Side-chain replacements in a minibinder against a DUF3276 family protein

The target is a DUF3276 family protein from Anaerolineae, possibly a single domain of it.

Target sequence: MVEQKSETVRAGSKTYFIDLKETKDGKPFLVITESRFKGEGDERERISIAVFLEYAEAFLNALQEMVPELEK

Starting binder sequence: SEEEEVIEKLREFIRNGAKNAYAEGQEIMIELLMVFGLEKALEVIEEALKNYGSKSKEVREALQNMKDTVEQGLRESQ

Here is the predicted structure of the unmutated complex.
């Protein structure tokens, strides 16, 4: 059984969450959420994806490779 | 029960559609995974595709995306 963990990344009008979840049968996975304020009122728009370990590792590796390109 | 609640959300998603079928489908899939586990979630999604997958193109695509994701999770758990 995994501990409940959540990381938050604030990006201006958007907030990203990375949450640790597990399936009923105990398989851990990540839920990555983008939440954005839609303008007036309190309406927010959210989209979430589920990422299992293999693809989470691949995504992390790809991001680590590409972030330095932003500095060029 | 949690199971009945998630099934009702899935039924309403299929029946009514959503402004963003992909986003709502992903949230339902995550709930199915947490409430039913990988194998039962796949069974529920496959039954939904068989019985209701052609009602809306957007809903059908969302259900297919849900199925693909759950199948990937099953592959990693073997």
């Amino acid at each position: 059984m995994v501990e409940q963990k959540s990381e938050t990344v604030r990006a201006g009008s958007k907030t990203y969450f990375i949450d640790l979840k597990e399936t009923k049968d105990g398989k851990p996975f990540l839920v990555i959420t983008e939440s954005r304020f839609k303008g007036e009122g309190d309406e927010r728009e959210r989209i979430s994806i589920a990422v299992f370990l293999e693809y989470a590792e691949a995504f992390l590796n790809a991001l680590q490779e590409m972030v330095p390109e932003l500095e060029k | 029960s949690e199971e009945e609640e998630v099934i009702e959300k899935l039924r309403e998603f299929i029946r009514n559609g959503a402004k963003n079928a992909y986003a709502e489908g992903q949230e339902i899939m995550i709930e199915l995974l947490m409430v039913f586990g990988l194998e039962k979630a796949l069974e529920v999604i496959e039954e939904a595709l068989k019985n209701y997958g052609s009602k809306s193109k957007e809903v059908r695509e969302a259900l297919q995306n849900m199925k693909d994701t759950v199948e990937q999770g099953l592959r990693e758990s073997q």

All structures and binding outcomes here are computer predictions, and none has been measured.

1. On this prediction, Phe36→Leu in the binder's helix 2 would make binding stronger. Both side chains only graze target Lys24, so the contacts do not explain the gain. This variant becomes the parent, the design on which further replacements are made and judged.

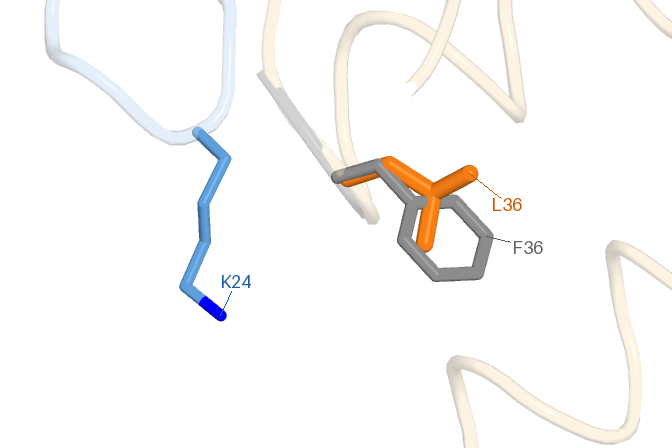
Phe36→Leu beside target Lys24, with the old side chain gray, the new one orange and the target's residues blue. These views use one predicted model apiece and draw its polar contacts as dashes; the description keeps to bonds found in a majority of the models.

2. With Gly73→Ser in helix 4, predicted affinity will probably decrease. Serine adds hydrogen bonds to target Lys27 and rests against Phe52, but binder Tyr22 and Ala23 leave target Ile47, and binder Leu33 leaves target Thr23. Even a small side chain here may shift the whole binder. The parent stays.

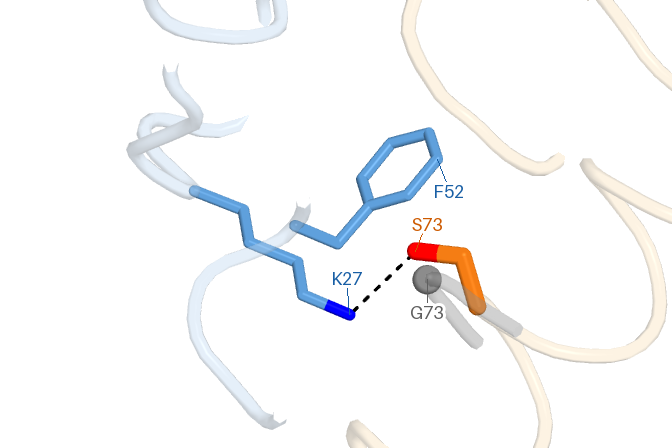
Gly73→Ser with target Lys27 and Phe52.

3. Leu38→Asp in helix 3 seems to diminish predicted affinity sharply. Leucine lies against target Thr23 and Lys27. Aspartate trades that packing for a salt bridge to Lys27 and brings its negative charge close to target Asp25, apparently a poor exchange.

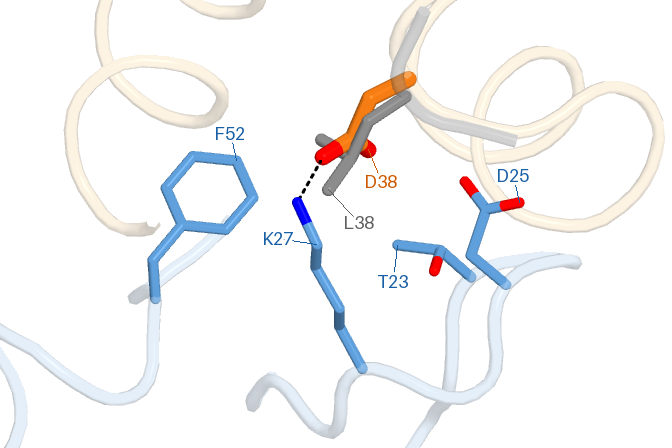
Leu38→Asp with target Thr23, Asp25, Lys27 and Phe52.

4. As modelled, Leu33→Tyr in helix 2 would make binding much weaker. Leucine fits against target Thr23 and Phe29, and its backbone hydrogen-bonds to that of target Lys24. The variant cannot be placed reliably on the target, perhaps because the larger, polar-tipped ring does not fit.

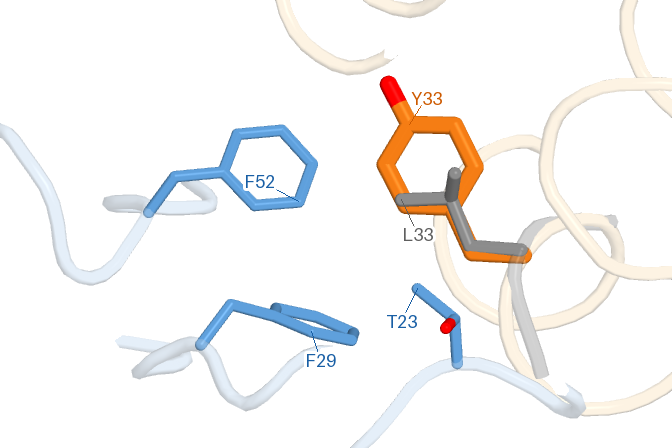
Leu33→Tyr with target Thr23, Phe29 and Phe52.

5. After Glu3→Asp in helix 1, affinity is expected to fall steeply. Glutamate brushes target Lys24, whereas the shorter aspartate makes no lasting contact. Binder Glu76 also loses its hydrogen bond to the backbone of target Glu54, but these small changes hardly explain so large a loss.

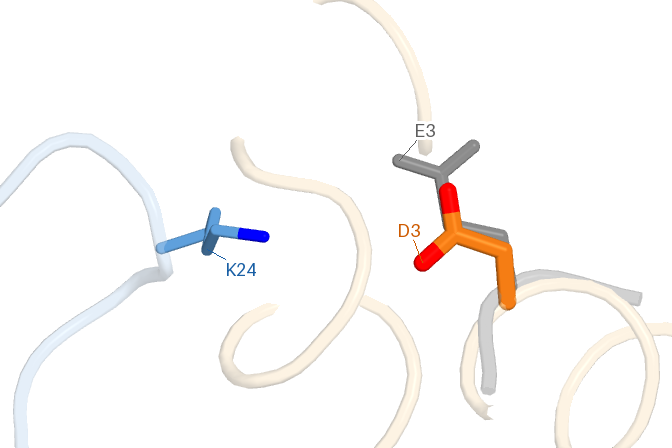
Glu3→Asp with target Lys24.

6. Gln72→Val in helix 4 seems to leave predicted affinity intact. Valine keeps the contact with target Tyr55 and adds one with Phe52. The extra nonpolar contact brings no clear benefit, and the parent keeps glutamine.

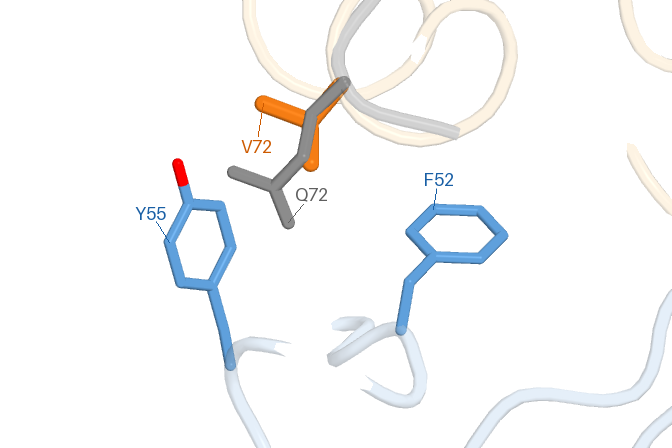
Gln72→Val with target Phe52 and Tyr55.

7. On this prediction, Val35→Ile in helix 2 would leave binding about the same. Both residues are branched and hydrophobic, and both only skim target Lys24. Although binder Glu3 gains a salt bridge to that lysine, the replacement is not kept.

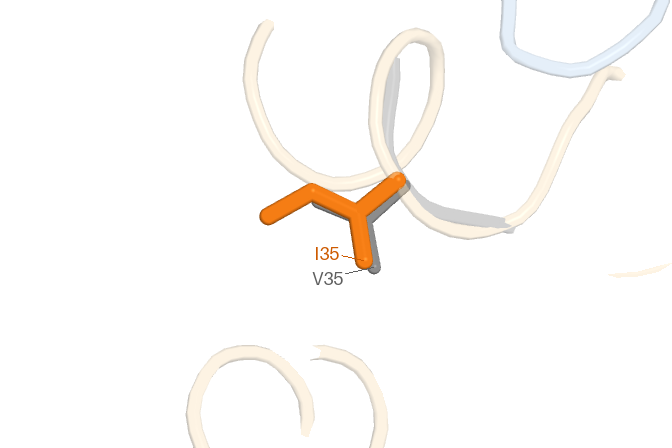
Val35→Ile, with no target residue near enough to be drawn.

8. With Val35→Lys, computed affinity drops greatly, and no dependable bound arrangement emerges. A positive charge near target Lys24 could be repulsive, though there are no contacts to confirm this.

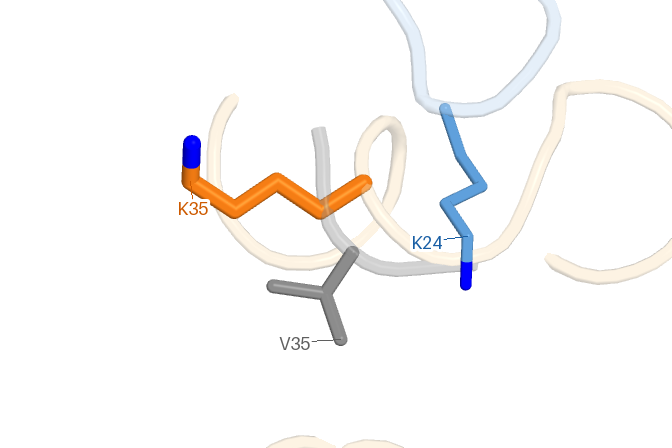
Val35→Lys laid onto the parent's pose, with target Lys24.

9. Val35→Gly appears to diminish modelled affinity severely, again leaving the binder's placement uncertain. Valine has little target contact to lose, so a likelier cause is that flexible glycine destabilizes helix 2.

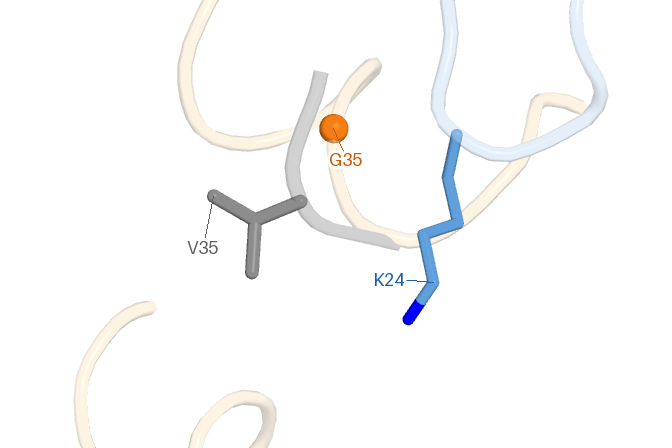
Val35→Gly laid onto the parent's pose, with target Lys24.

10. Met29→Phe/Leu33→Val/Gly73→His, in helices 2 and 4, is predicted to make binding much weaker. The set puts a ring near target Ala50, shortens the side chain lying on target Thr23 and Phe29, and adds bulk near target Lys27 and Phe52. No reliable complex results, and no single replacement can be blamed.

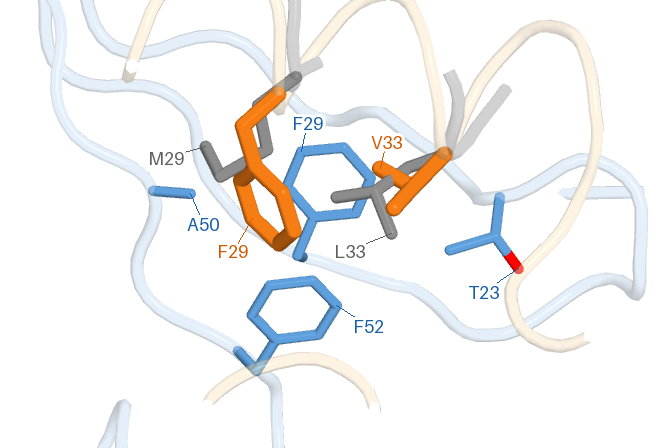
Leu33→Val and Met29→Phe with target Thr23, Phe29, Ala50 and Phe52.

11. With Met34→Glu/Leu38→Glu/Glu76→Asn, predicted affinity will probably decrease. The new glutamates, in helices 2 and 3, form salt bridges with target Lys21 and Lys27 respectively. However, position 38 loses its packing, and Asn76, in the binder's final loop, lacks the hydrogen bonds to the backbone of target Leu53 and Glu54. The charge pairs seem not to repay these losses.

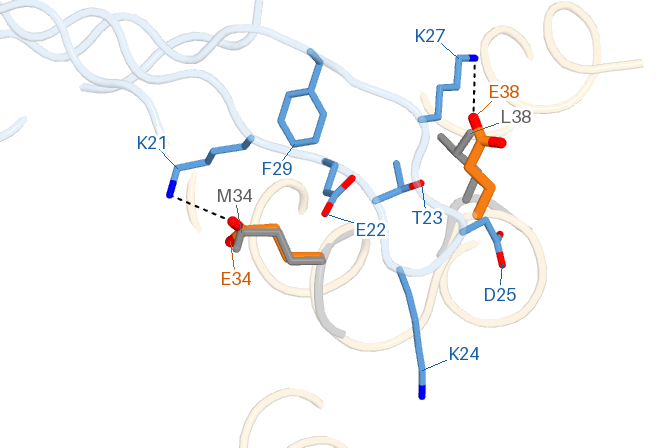
Met34→Glu and Leu38→Glu with target residues including Lys21, Thr23, Asp25 and Lys27.

12. Leu38→Ser seems to diminish predicted affinity greatly. Serine scarcely reaches target Thr23 and Asp25, losing both leucine's packing and the backbone hydrogen bond to Asp25. Because serine is uncharged, this suggests that lost nonpolar bulk is costly here even without repulsion.

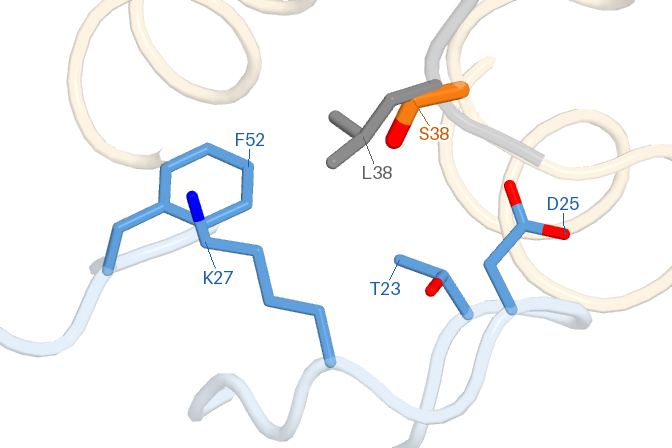
Leu38→Ser with target Thr23, Asp25, Lys27 and Phe52.

13. As modelled, Leu38→Pro would make binding far weaker. Proline still meets target Thr23 but no longer Lys27. It also has no backbone amide hydrogen to donate, which may explain why the hydrogen bond to target Asp25 disappears.

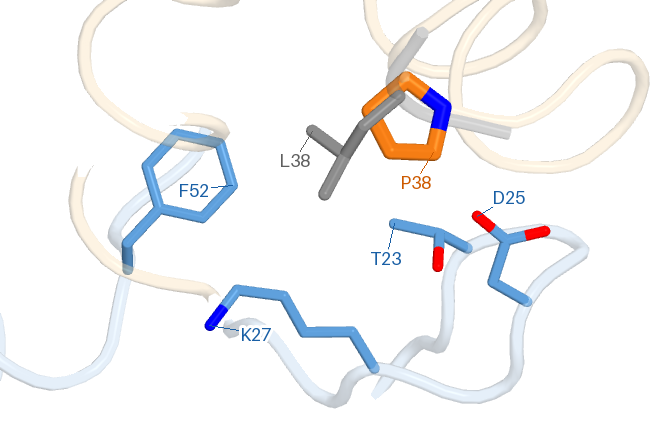
Leu38→Pro with target Thr23, Asp25, Lys27 and Phe52.

14. After Asn20→His, in the loop before helix 2, affinity is expected to fall sharply. Asparagine has no stable target contact, yet the variant finds no convincing position on the target. The contacts offer no explanation, although asparagine often supports tight turns and may shape this loop.

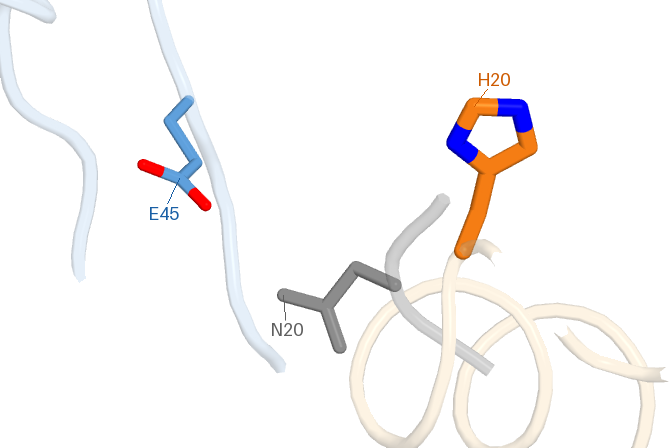
Asn20→His with target Glu45.

15. Asn20→Lys/Leu49→Met/Glu76→Asn appears to diminish computed affinity severely, and the bound structure is uncertain. In the parent, neither Asn20 nor Leu49 of helix 3 steadily touches the target, while Glu76 bonds to the backbone of target Leu53 and Glu54. Changes in the binder's fold, its interface or both could be responsible.

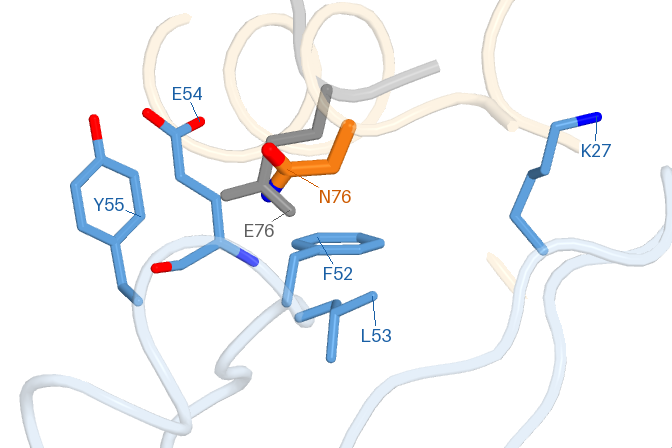
Glu76→Asn with target Lys27, Phe52, Leu53, Glu54 and Tyr55.

16. On this prediction, Glu76→Asp would make binding stronger. Aspartate keeps the hydrogen bonds to the backbone of target Leu53 and Glu54, and lies against Phe52 and Leu53, though it remains near Glu54's negative charge. The backbones of binder Asp76 and Gly73 now both bond to target Lys27, while binder Ser77 loses touch with it. The shorter side chain may draw the loop closer. This variant becomes the parent.

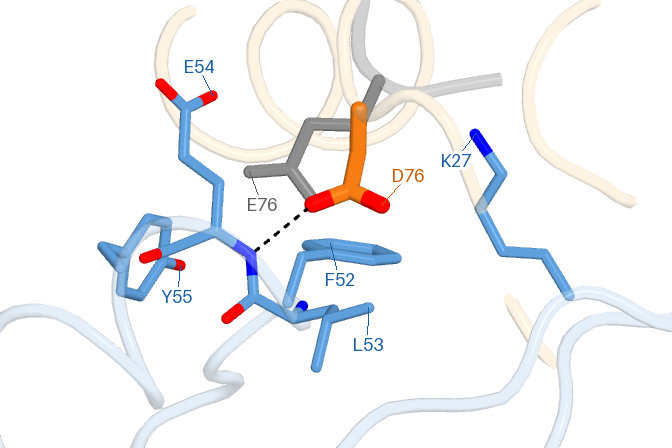
Glu76→Asp with target Lys27, Phe52, Leu53, Glu54 and Tyr55.

17. With Gly73→Leu, predicted affinity decreases greatly. Leucine reaches target Phe52 but gives up the backbone hydrogen bond to Lys27. As with serine, binder Tyr22 and Ala23 come away from target Ile47, supporting the idea that a side chain here displaces helix 2.

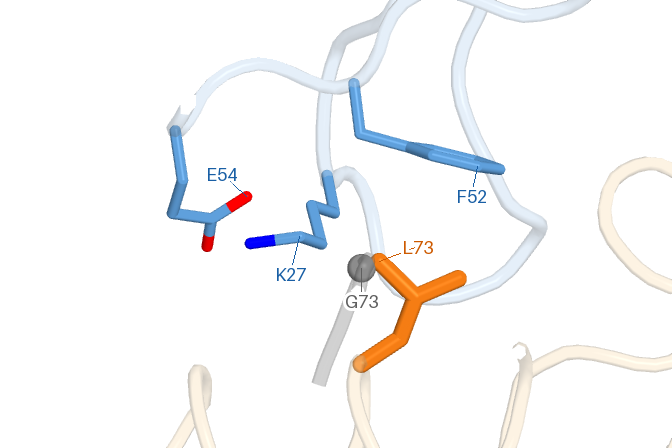
Gly73→Leu with target Lys27, Phe52 and Glu54.

18. Gln26→Asn/Val35→Ala/Thr69→Val seems to enhance predicted affinity. In helix 2, Asn26 hydrogen-bonds to the backbone of target Ser48, which glutamine only brushes. Ala35 stays in marginal contact with target Lys24, as does Val69 of helix 4 with target Ala50 and Phe52. The new bond is a plausible contributor, but no variant isolates it. All three replacements enter the parent.

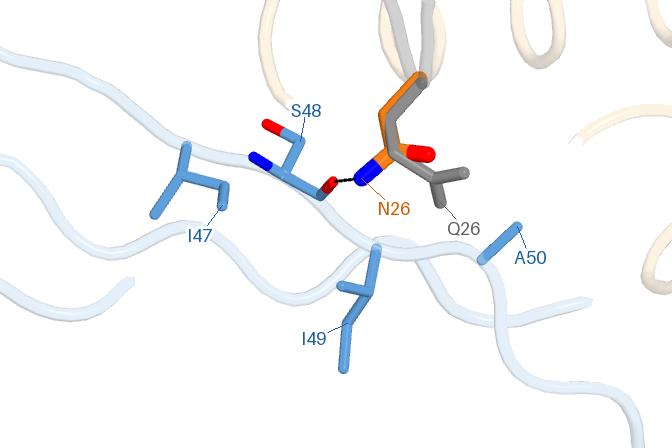
Gln26→Asn with target Ile47, Ser48, Ile49 and Ala50.

19. As modelled, Leu33→Phe/Leu38→Ile/Ser77→Glu would make binding weaker. Phe33 loses leucine's contact with target Thr23, and Ile38 loses the one with target Lys27. Glu77, in the final loop, reaches that lysine but also nears the like charge of target Asp25. Any of these could contribute, and the parent stays.

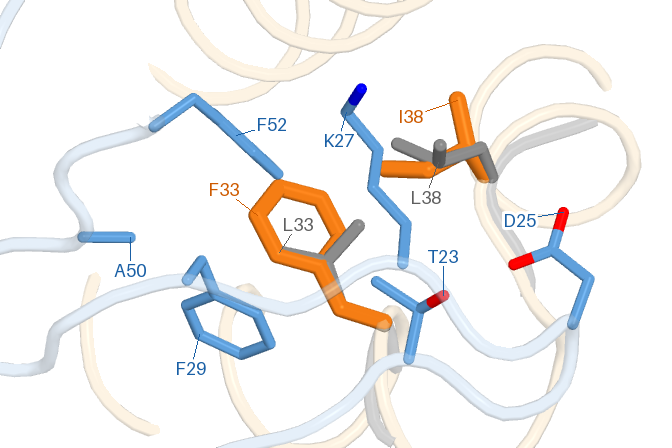
Leu33→Phe and Leu38→Ile with target residues including Thr23, Lys27, Phe29 and Phe52.

The best design is variant 18, which carries Gln26→Asn/Val35→Ala/Phe36→Leu/Thr69→Val/Glu76→Asp. It is predicted to bind far more strongly than the starting binder, with a confidently modelled interface.

Final binder sequence: SEEEEVIEKLREFIRNGAKNAYAEGNEIMIELLMALGLEKALEVIEEALKNYGSKSKEVREALQNMKDVVEQGLRDSQ

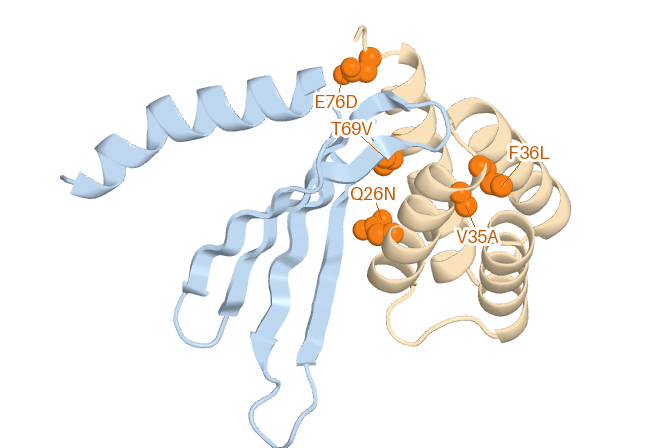
The final complex, with the target pale blue, the binder pale orange and the side chains that differ from the start as orange spheres.

The predictions favor a binder that lays nonpolar side chains across the target's strands. Binder Ile30, Leu33 and Met34 gather around target Phe29, binder Tyr22 and Ala23 cover target Ile47, and binder Leu38 meets target Thr23, Lys27 and Phe52. Leucine is the favored residue at both 33 and 38, where the binder's backbone also bonds to target Lys24 and Asp25 respectively.

Around this core, the predictions favor short polar side chains that reach the target's backbone: aspartate at 76 and, less certainly, asparagine at 26. Glycine at 73 appears to let helix 4 approach target Lys27, while position 72 accepts glutamine or valine against target Tyr55. Position 35 tolerates valine, isoleucine and, in combination at least, alanine.

The predictions disfavor a side chain at binder position 73, tyrosine at 33, lysine or glycine at 35, and polar residues or proline at 38, even where a salt bridge is gained. They also favor keeping binder Glu3 and Asn20, whose replacement is costly although they make little or no contact with the target.